Side-chain changes in a minibinder against a Gp138-domain phage protein

The target is a phage protein Gp138 N-terminal domain-containing protein, from bacteria.

Target sequence: MIELSYMIIDEMGTDKDEAGAVMSATAHCEHEENTQCVLHLPPELRPNQCDIKRGARVLGAFDTDNGVGVALVGLEGAFWGYRVNGSKGLSVEKDVKVGGALSVTGDVSGKAGASFVKDVKTKGDFKSPTVSLNTHTHPTPSGTSGAPIPTPTGA

Starting binder sequence: MTNKEIIDKLIEALEPASPEGPKNVMEIFAEAAENGDISEEDAKKLFKILYLAFPDNREDFEEIFGIKLKDVLQ

Co-folded model of the target and the binder:
């Protein structure tokens, strides 16, 4: 008989599809920890498309006699991360809200302003077309000021 | 259908990453349930999970399985 069960991924397999994504995993039934089967992972449930790994929870259909099956739906843990995979990246026409941290390894550019409640730190400089925070000068009653005097920032 | 045939059909339905994949899976399980190859309890569990996971296919699932929206939300 085919059984449907919530299943926990134990070990990612070694067989890979043409894109180089692992296409199988071993898993056990959530309520029968000694049961183990080999699940086929459909393309949407492979590591290049979602955050599937050891401990991920899926709905599986498996042959109880032969210990083989297929993952049908990714559940909690299999969708902890979101990945945009491919050459086109991500384009969003409306707002983006980030409830946690944002980390960007490349440049950030924008056509509008930015607003921050807390300090903004850089190991470099803040610049406009005509003024540098690190090196600007200004007039004083006795002449042009020297450059700003550095203070420790913890950087 | 044999257990192997059901698993092979499910794999085939999901491999092309087709937008028809969720519908085809439900069709396979509805046939298996009608034939007694899966329990009625497991068929209802699958329906509830797929119904929530694939909201764009809800009408397809209702047609295939004959379950109305209010029965899913129990």

All structures and binding effects described here come from computation, not from measurement.

1. Together, V25F in the binder's second helix and D42K in its third are predicted to weaken binding. In the parent, Val25 only grazes target Leu72, while Asp42 lies against target Leu4 and hydrogen-bonds to its backbone. The variant cannot be placed reliably, so its contacts are unknown. The larger ring or the reversed charge could be responsible, and neither change is kept.

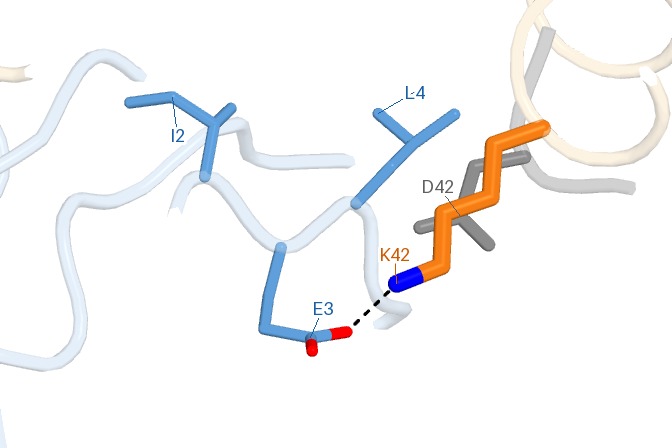
D42K is shown near target Ile2, Glu3 and Leu4, with the old side chain in gray, the new one in orange and target residues in blue. Here and below, any dashes link polar atoms that lie close in one sampled model; the text follows the consensus of the predictions, so the two can differ.

2. A17Y, in the loop after the first helix, leaves predicted affinity about the same. Ala17 touches target Pro43; tyrosine keeps that contact, reaches target Glu44 and hydrogen-bonds to target Gln49. These additions may be worth little because polar groups at a rim can already bond with water. The parent stands.

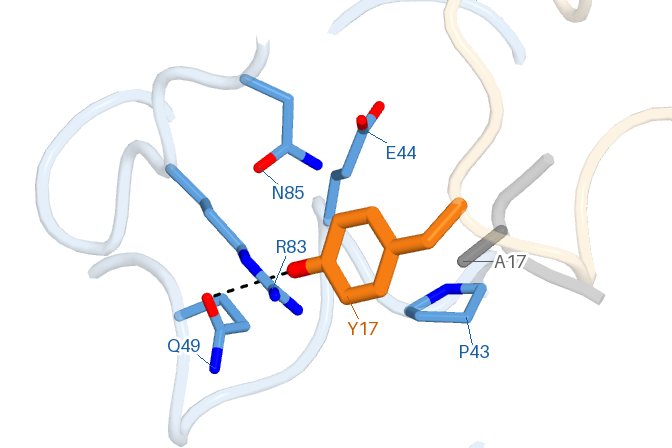
A17Y is shown with target Pro43, Glu44 and Gln49.

3. I11V, in the first helix, is predicted to be tolerated, without any gain. Ile11 rests against target His40 and Val70, whereas the shorter valine reaches only His40. The contact with Val70 from this position therefore seems dispensable, although the parent keeps its isoleucine.

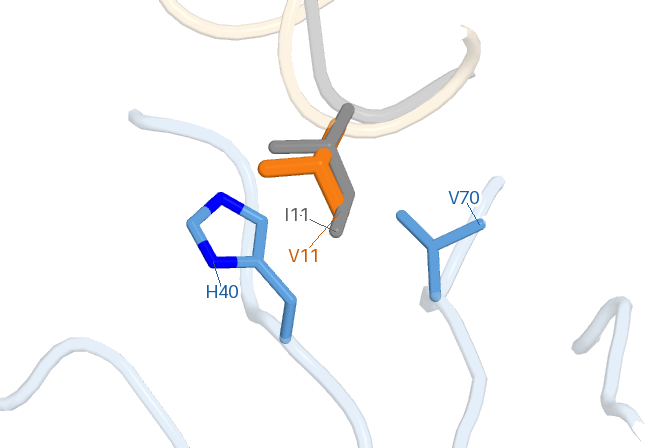
I11V is shown beside target His40 and Val70.

4. With A17M in the loop and L50F in the third helix, the variant is predicted to bind far more tightly. Met17 extends the alanine's contact with target Pro43 to Glu44. Leu50 scarcely reaches target Val73, but Phe50 settles against both Leu72 and Val73, plausibly covering a hydrophobic strand surface that leucine leaves underfilled. Binder Asp37 also gains a backbone-to-backbone hydrogen bond with target Ile2. This comparison cannot divide the credit, and both changes pass into the new parent.

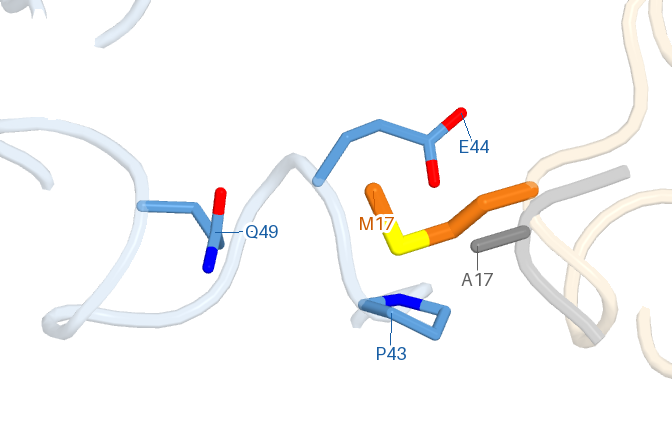
A17M is shown with target Pro43, Glu44 and Gln49.

5. Predicted binding is essentially unaffected by L46I in the third helix. Isoleucine meets target Leu4 just as leucine does, although neighbouring binder Lys45 loses its own contact with that residue. Either branched hydrophobic side chain appears adequate here, and Leu46 stays.

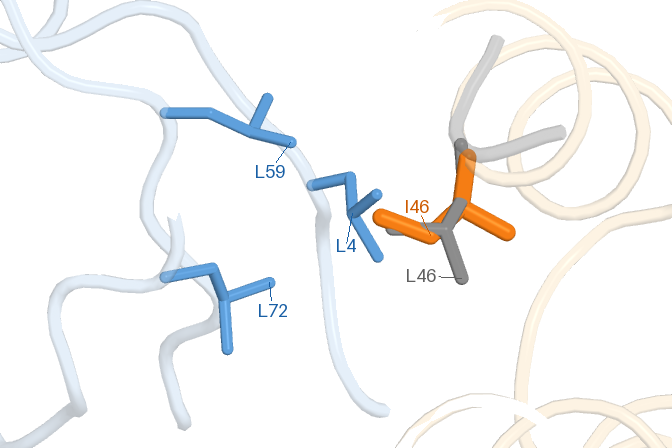
L46I is shown among target Leu4, Leu59 and Leu72.

6. L14N, late in the first helix, gives a poorer predicted binder. Asparagine still touches target Pro42, as leucine does, but binder Glu15 loses contact with target Pro43. A polar amide is probably a worse partner for the nonpolar proline ring, and asparagine is also less suited to a helix. The change is dropped.

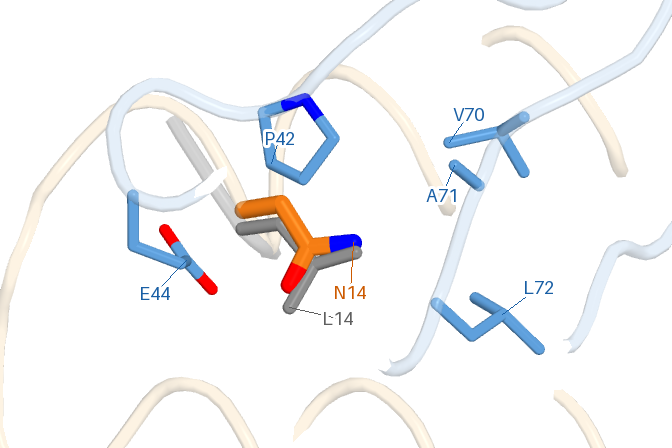
L14N is shown with target Pro42, Val70 and Leu72.

7. Predicted affinity rises with I49T in the third helix. Ile49 lies against target Tyr6 and Leu59; threonine keeps the Leu59 contact and forms a hydrogen bond to Tyr6. Around it, binder Ile38 gains contact with target Leu4, while binder Lys45 exchanges its packing against Leu4 for a hydrogen bond to that residue's backbone and a contact with Tyr6. Threonine's small size and its pairing of a methyl with a hydroxyl may suit this partly polar spot. The variant becomes the parent.

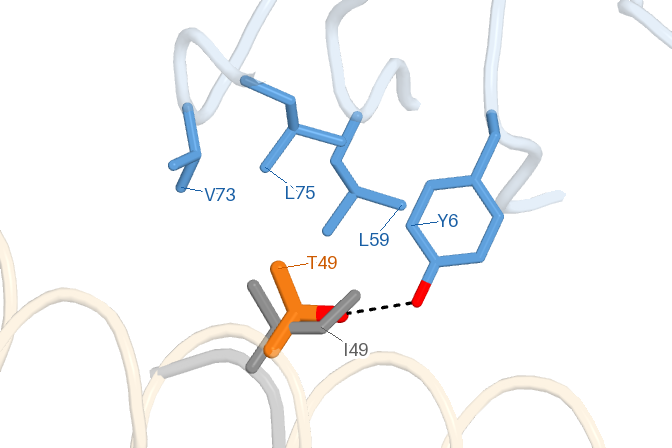
I49T is shown with target Tyr6, Leu59, Val73 and Leu75.

8. D8Q, in the first helix, is predicted to be neutral. Neither aspartate nor glutamine makes a lasting contact with the target, which probably explains why removing the charge matters so little. Binder Thr49 picks up a contact with target Val73 to no evident benefit, and the parent is unchanged.

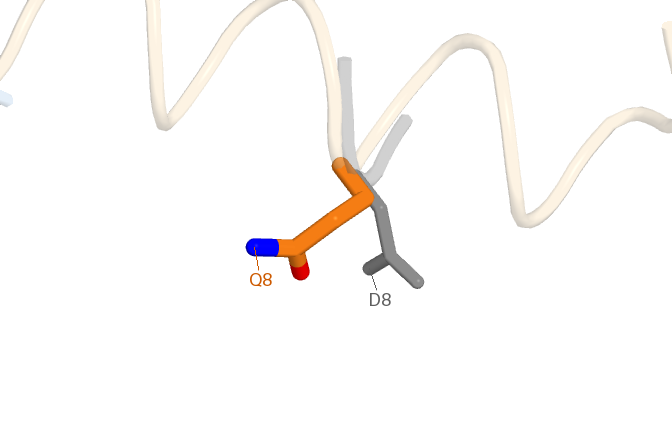
D8Q is shown with no target residue close enough to be drawn.

9. N3W, at the start of the first helix, is predicted to be damaging. Asn3 touches target Met1, Ile2 and Asp63, and hydrogen-bonds to both Asp63 and the Met1 backbone. Tryptophan retains the interactions with Ile2 and Asp63 and reaches target Asn66 and Val68, while binder Leu10 gains contact with target Leu72. However, the hold on Met1 is lost. A small amide fitted to the target's N-terminus seems more useful than a broad ring, and Asn3 is retained.

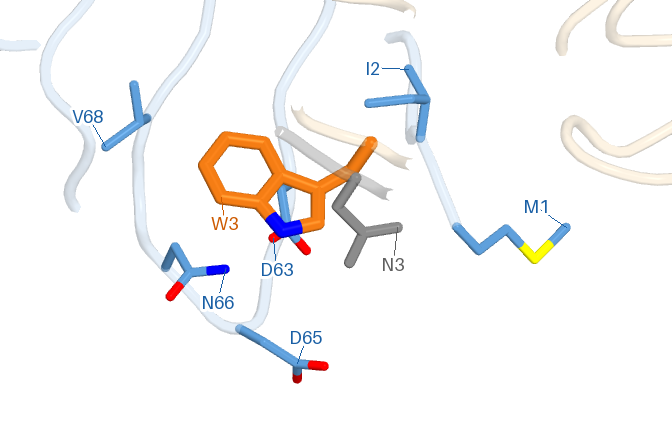
N3W is shown with target Met1, Ile2, Asp63, Asn66 and Val68.

10. The charge reversal K4E, in the first helix, is predicted to be tolerated but brings no advantage. Both lysine and glutamate only brush target Asp63. They are presumably too exposed to solvent for attraction or repulsion to count for much, and the parent keeps Lys4.

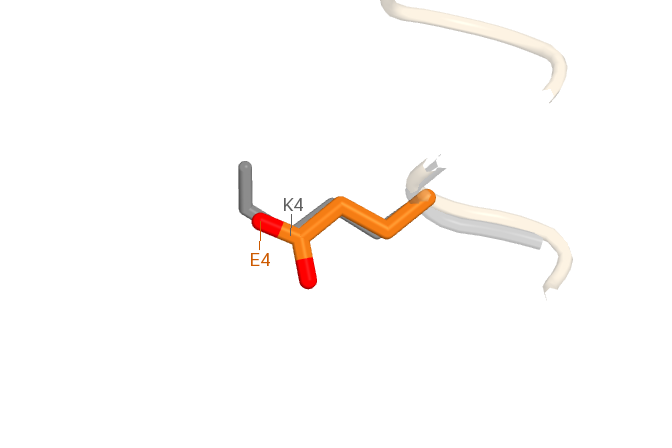
K4E is shown without target residues, none being near enough to draw.

11. Predicted affinity falls steeply when L10K and L14E are combined in the first helix. The parent's Leu10 and Leu14 cover target Val70 and Pro42, respectively, and no dependable binding arrangement emerges for the variant. Burying charges against these nonpolar residues would be costly, though the share of each change is unknown. Both are discarded.

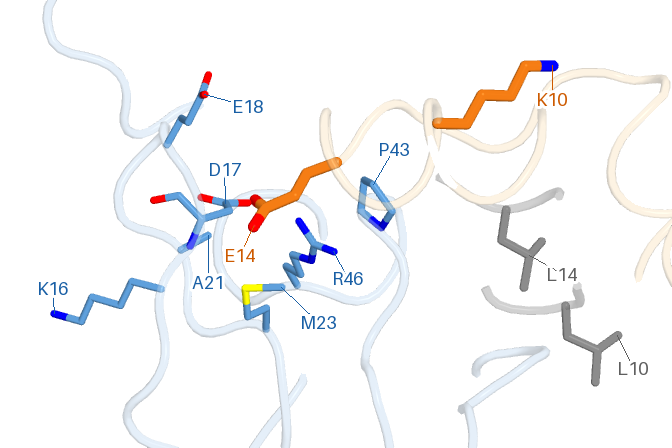
L14E and L10K are shown with the variant laid onto the parent's pose, with target residues including Lys16, Asp17, Glu18, Pro43 and Arg46.

12. N3Q with L10R, both in the first helix, makes a much poorer predicted binder. Again the variant's position on the target is uncertain. The longer glutamine might miss the hydrogen bonds that Asn3 makes to target Met1 and Asp63, and arginine brings a charge to where leucine meets target Val70. Variant 11 also has a positive charge at position 10, which casts suspicion on that feature without isolating it. The parent stands.

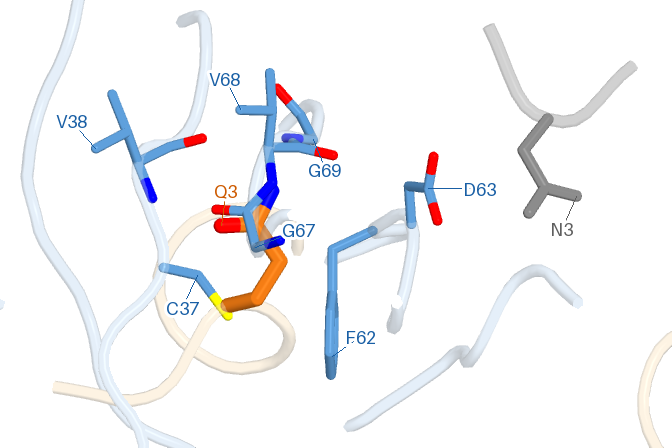
N3Q is shown with the variant laid onto the parent's pose, with target residues including Phe62, Asp63, Val68 and Gly69.

13. D42W, in the third helix, is predicted to weaken binding severely. Like aspartate, tryptophan touches target Leu4 and hydrogen-bonds to its backbone, and it adds contact with target Glu3. Yet hydrogen bonds nearby disappear: binder Asp37 to target Ile2, binder Lys45 to target Leu4, and binder Thr49 to target Tyr6. The bulky ring probably disturbs the fit along the target's N-terminal strand, so Asp42 remains.

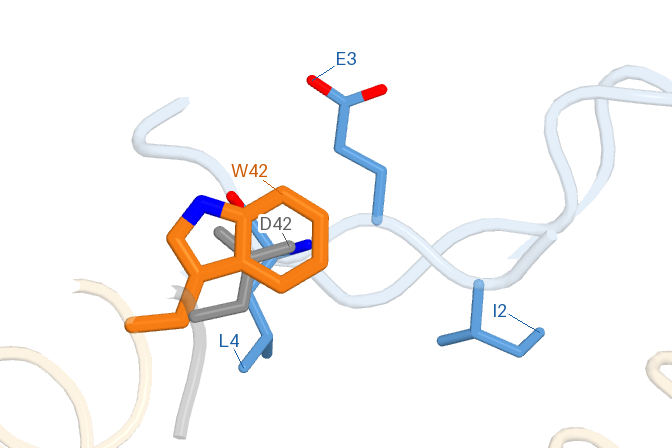
D42W is shown against target Ile2, Glu3 and Leu4.

14. A variant carrying E15I, at the end of the first helix, is predicted to bind far more weakly. Glu15 lies against target Pro43 and forms a salt bridge with target Arg46. Isoleucine cannot pair with the arginine and makes only glancing contact with the proline. The charge pair thus appears to be an important anchor, and glutamate is kept.

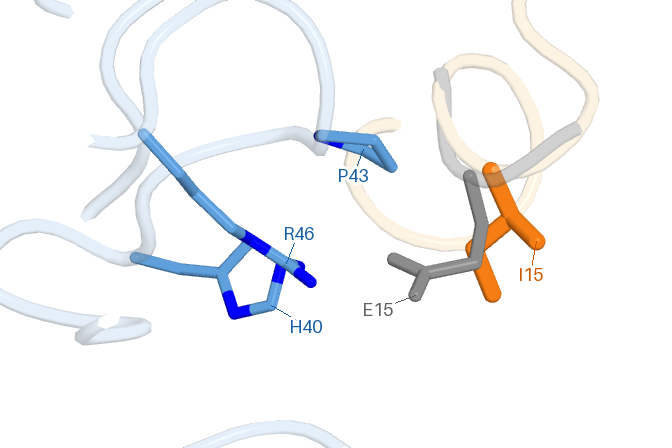
E15I is shown with target His40, Pro43 and Arg46.

15. Combining L14E in the first helix with D42H in the third is predicted to be highly damaging. Glu14 loses the leucine's contact with target Pro42 and hardly reaches Pro43. His42 gives up target Leu4, instead touching Glu3 and hydrogen-bonding to the Ile2 backbone. Binder Pro16 and Met17 gain contacts with target Pro42 and Leu45, respectively, but binder Asn3 loses its bond to target Met1, and binder Glu15 loses both target Pro43 and the Arg46 salt bridge. The binder seems to shift away from its anchors. Either change could be the cause, and neither is carried forward.

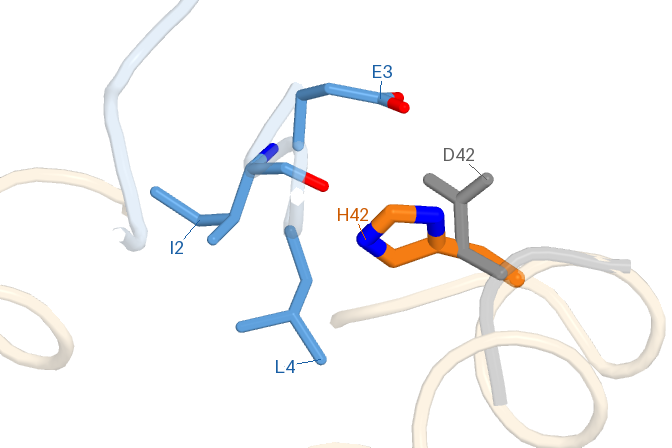
D42H is shown near target Ile2, Glu3 and Leu4, with the parent binder laid onto the variant's pose.

16. L46M, in the third helix, lowers predicted affinity. Methionine still meets target Leu4, and binder Thr49 gains contact with target Val73, so the contacts do not explain the decline. Since isoleucine is tolerated in variant 5, the site may prefer a compact, branched side chain to a long, flexible one. Leu46 stays.

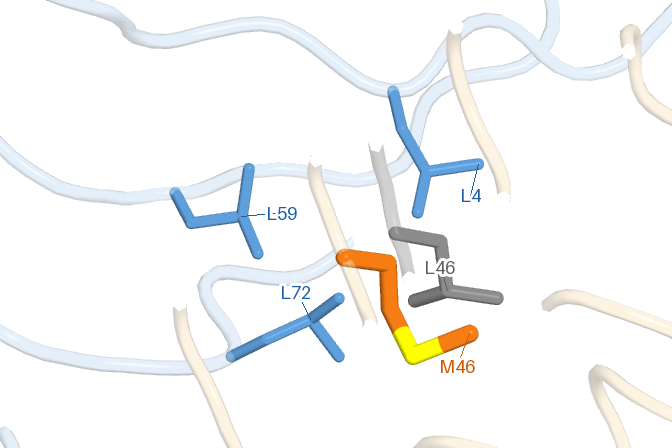
L46M is shown among target Leu4, Leu59 and Leu72.

17. F50L, which restores the starting residue in the third helix, gives a far poorer predicted binder. In this parent, Phe50 spans target Leu59, Leu72 and Val73. Leucine only skims Val73, and a new contact between binder Thr49 and that valine does not compensate. This isolates the value of the aromatic ring and suggests that L50F supplies much of the gain in variant 4, while the contribution of A17M remains unknown. Phe50 is retained.

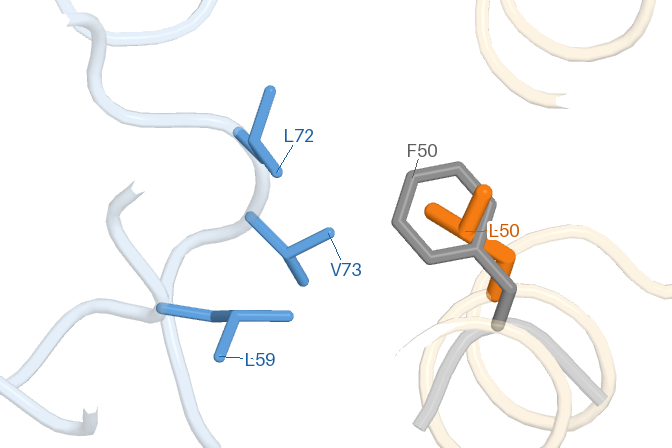
F50L is shown with target Leu59, Leu72 and Val73.

18. K45L, in the third helix, is predicted to strengthen binding. Lys45 hydrogen-bonds to the backbone of target Leu4 and touches target Tyr6 and Leu59. Leucine forgoes that bond but lies against Ser5, Tyr6 and Leu59, and binder Thr49 now nestles against target Tyr6 as well as hydrogen-bonding to it. Covering this largely nonpolar surface with an uncharged side chain apparently outweighs the lost bond. The change is kept.

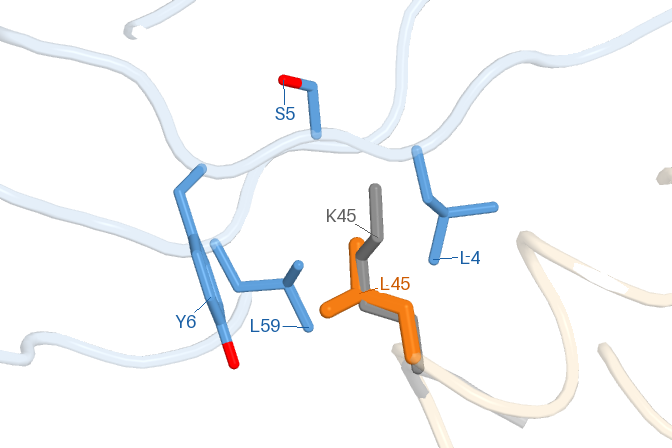
K45L is shown with target Leu4, Ser5, Tyr6 and Leu59.

Variant 18 is the best design overall. It carries A17M, K45L, I49T and L50F, is predicted to bind far more tightly than the starting binder, and has a confidently modelled interface.

Final binder sequence: MTNKEIIDKLIEALEPMSPEGPKNVMEIFAEAAENGDISEEDAKLLFKTFYLAFPDNREDFEEIFGIKLKDVLQ

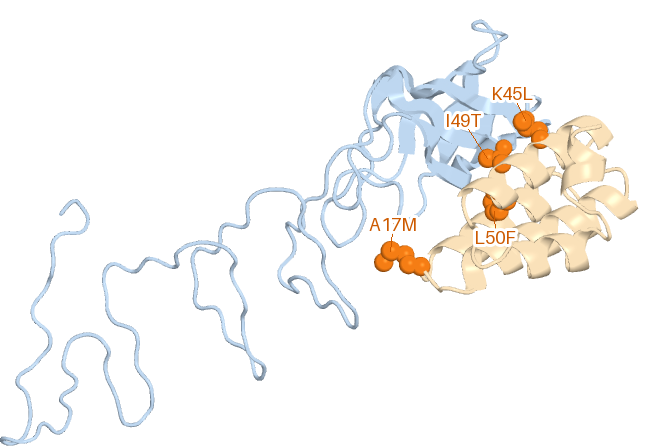
The final complex is shown with the target in pale blue, the binder in pale orange and the side chains that differ from the start as orange spheres.

The predictions favor a binder that covers the target's hydrophobic strand surface and secures its edges with well-fitted polar groups. In the binder's third helix, they favor phenylalanine at position 50 over target Leu59, Leu72 and Val73, leucine at 45 against target Tyr6 and Leu59, and leucine or isoleucine at 46 against target Leu4. Threonine at 49 supplies a hydrogen bond to target Tyr6. Leucine suits binder position 14, beside target Pro42, and probably position 10, near target Val70, although the latter is changed only in combination.

At the edges, the favored binder residues are Asn3 for target Met1 and Asp63, Asp42 for the backbone of target Leu4, and Glu15 for target Arg46. Binder positions 4, 8 and 11 accept the substitutions tried, and position 17 accommodates larger side chains with no separately demonstrated benefit.

The predictions argue against tryptophan at binder positions 3 and 42, methionine at 46, a return to leucine at 50, a polar residue at 14 and loss of the acid at 15. Less certainly, they also disfavor a positive charge at 10. A larger side chain that reaches more of this target is expected to help only if it fits the surface and leaves the polar anchors in place.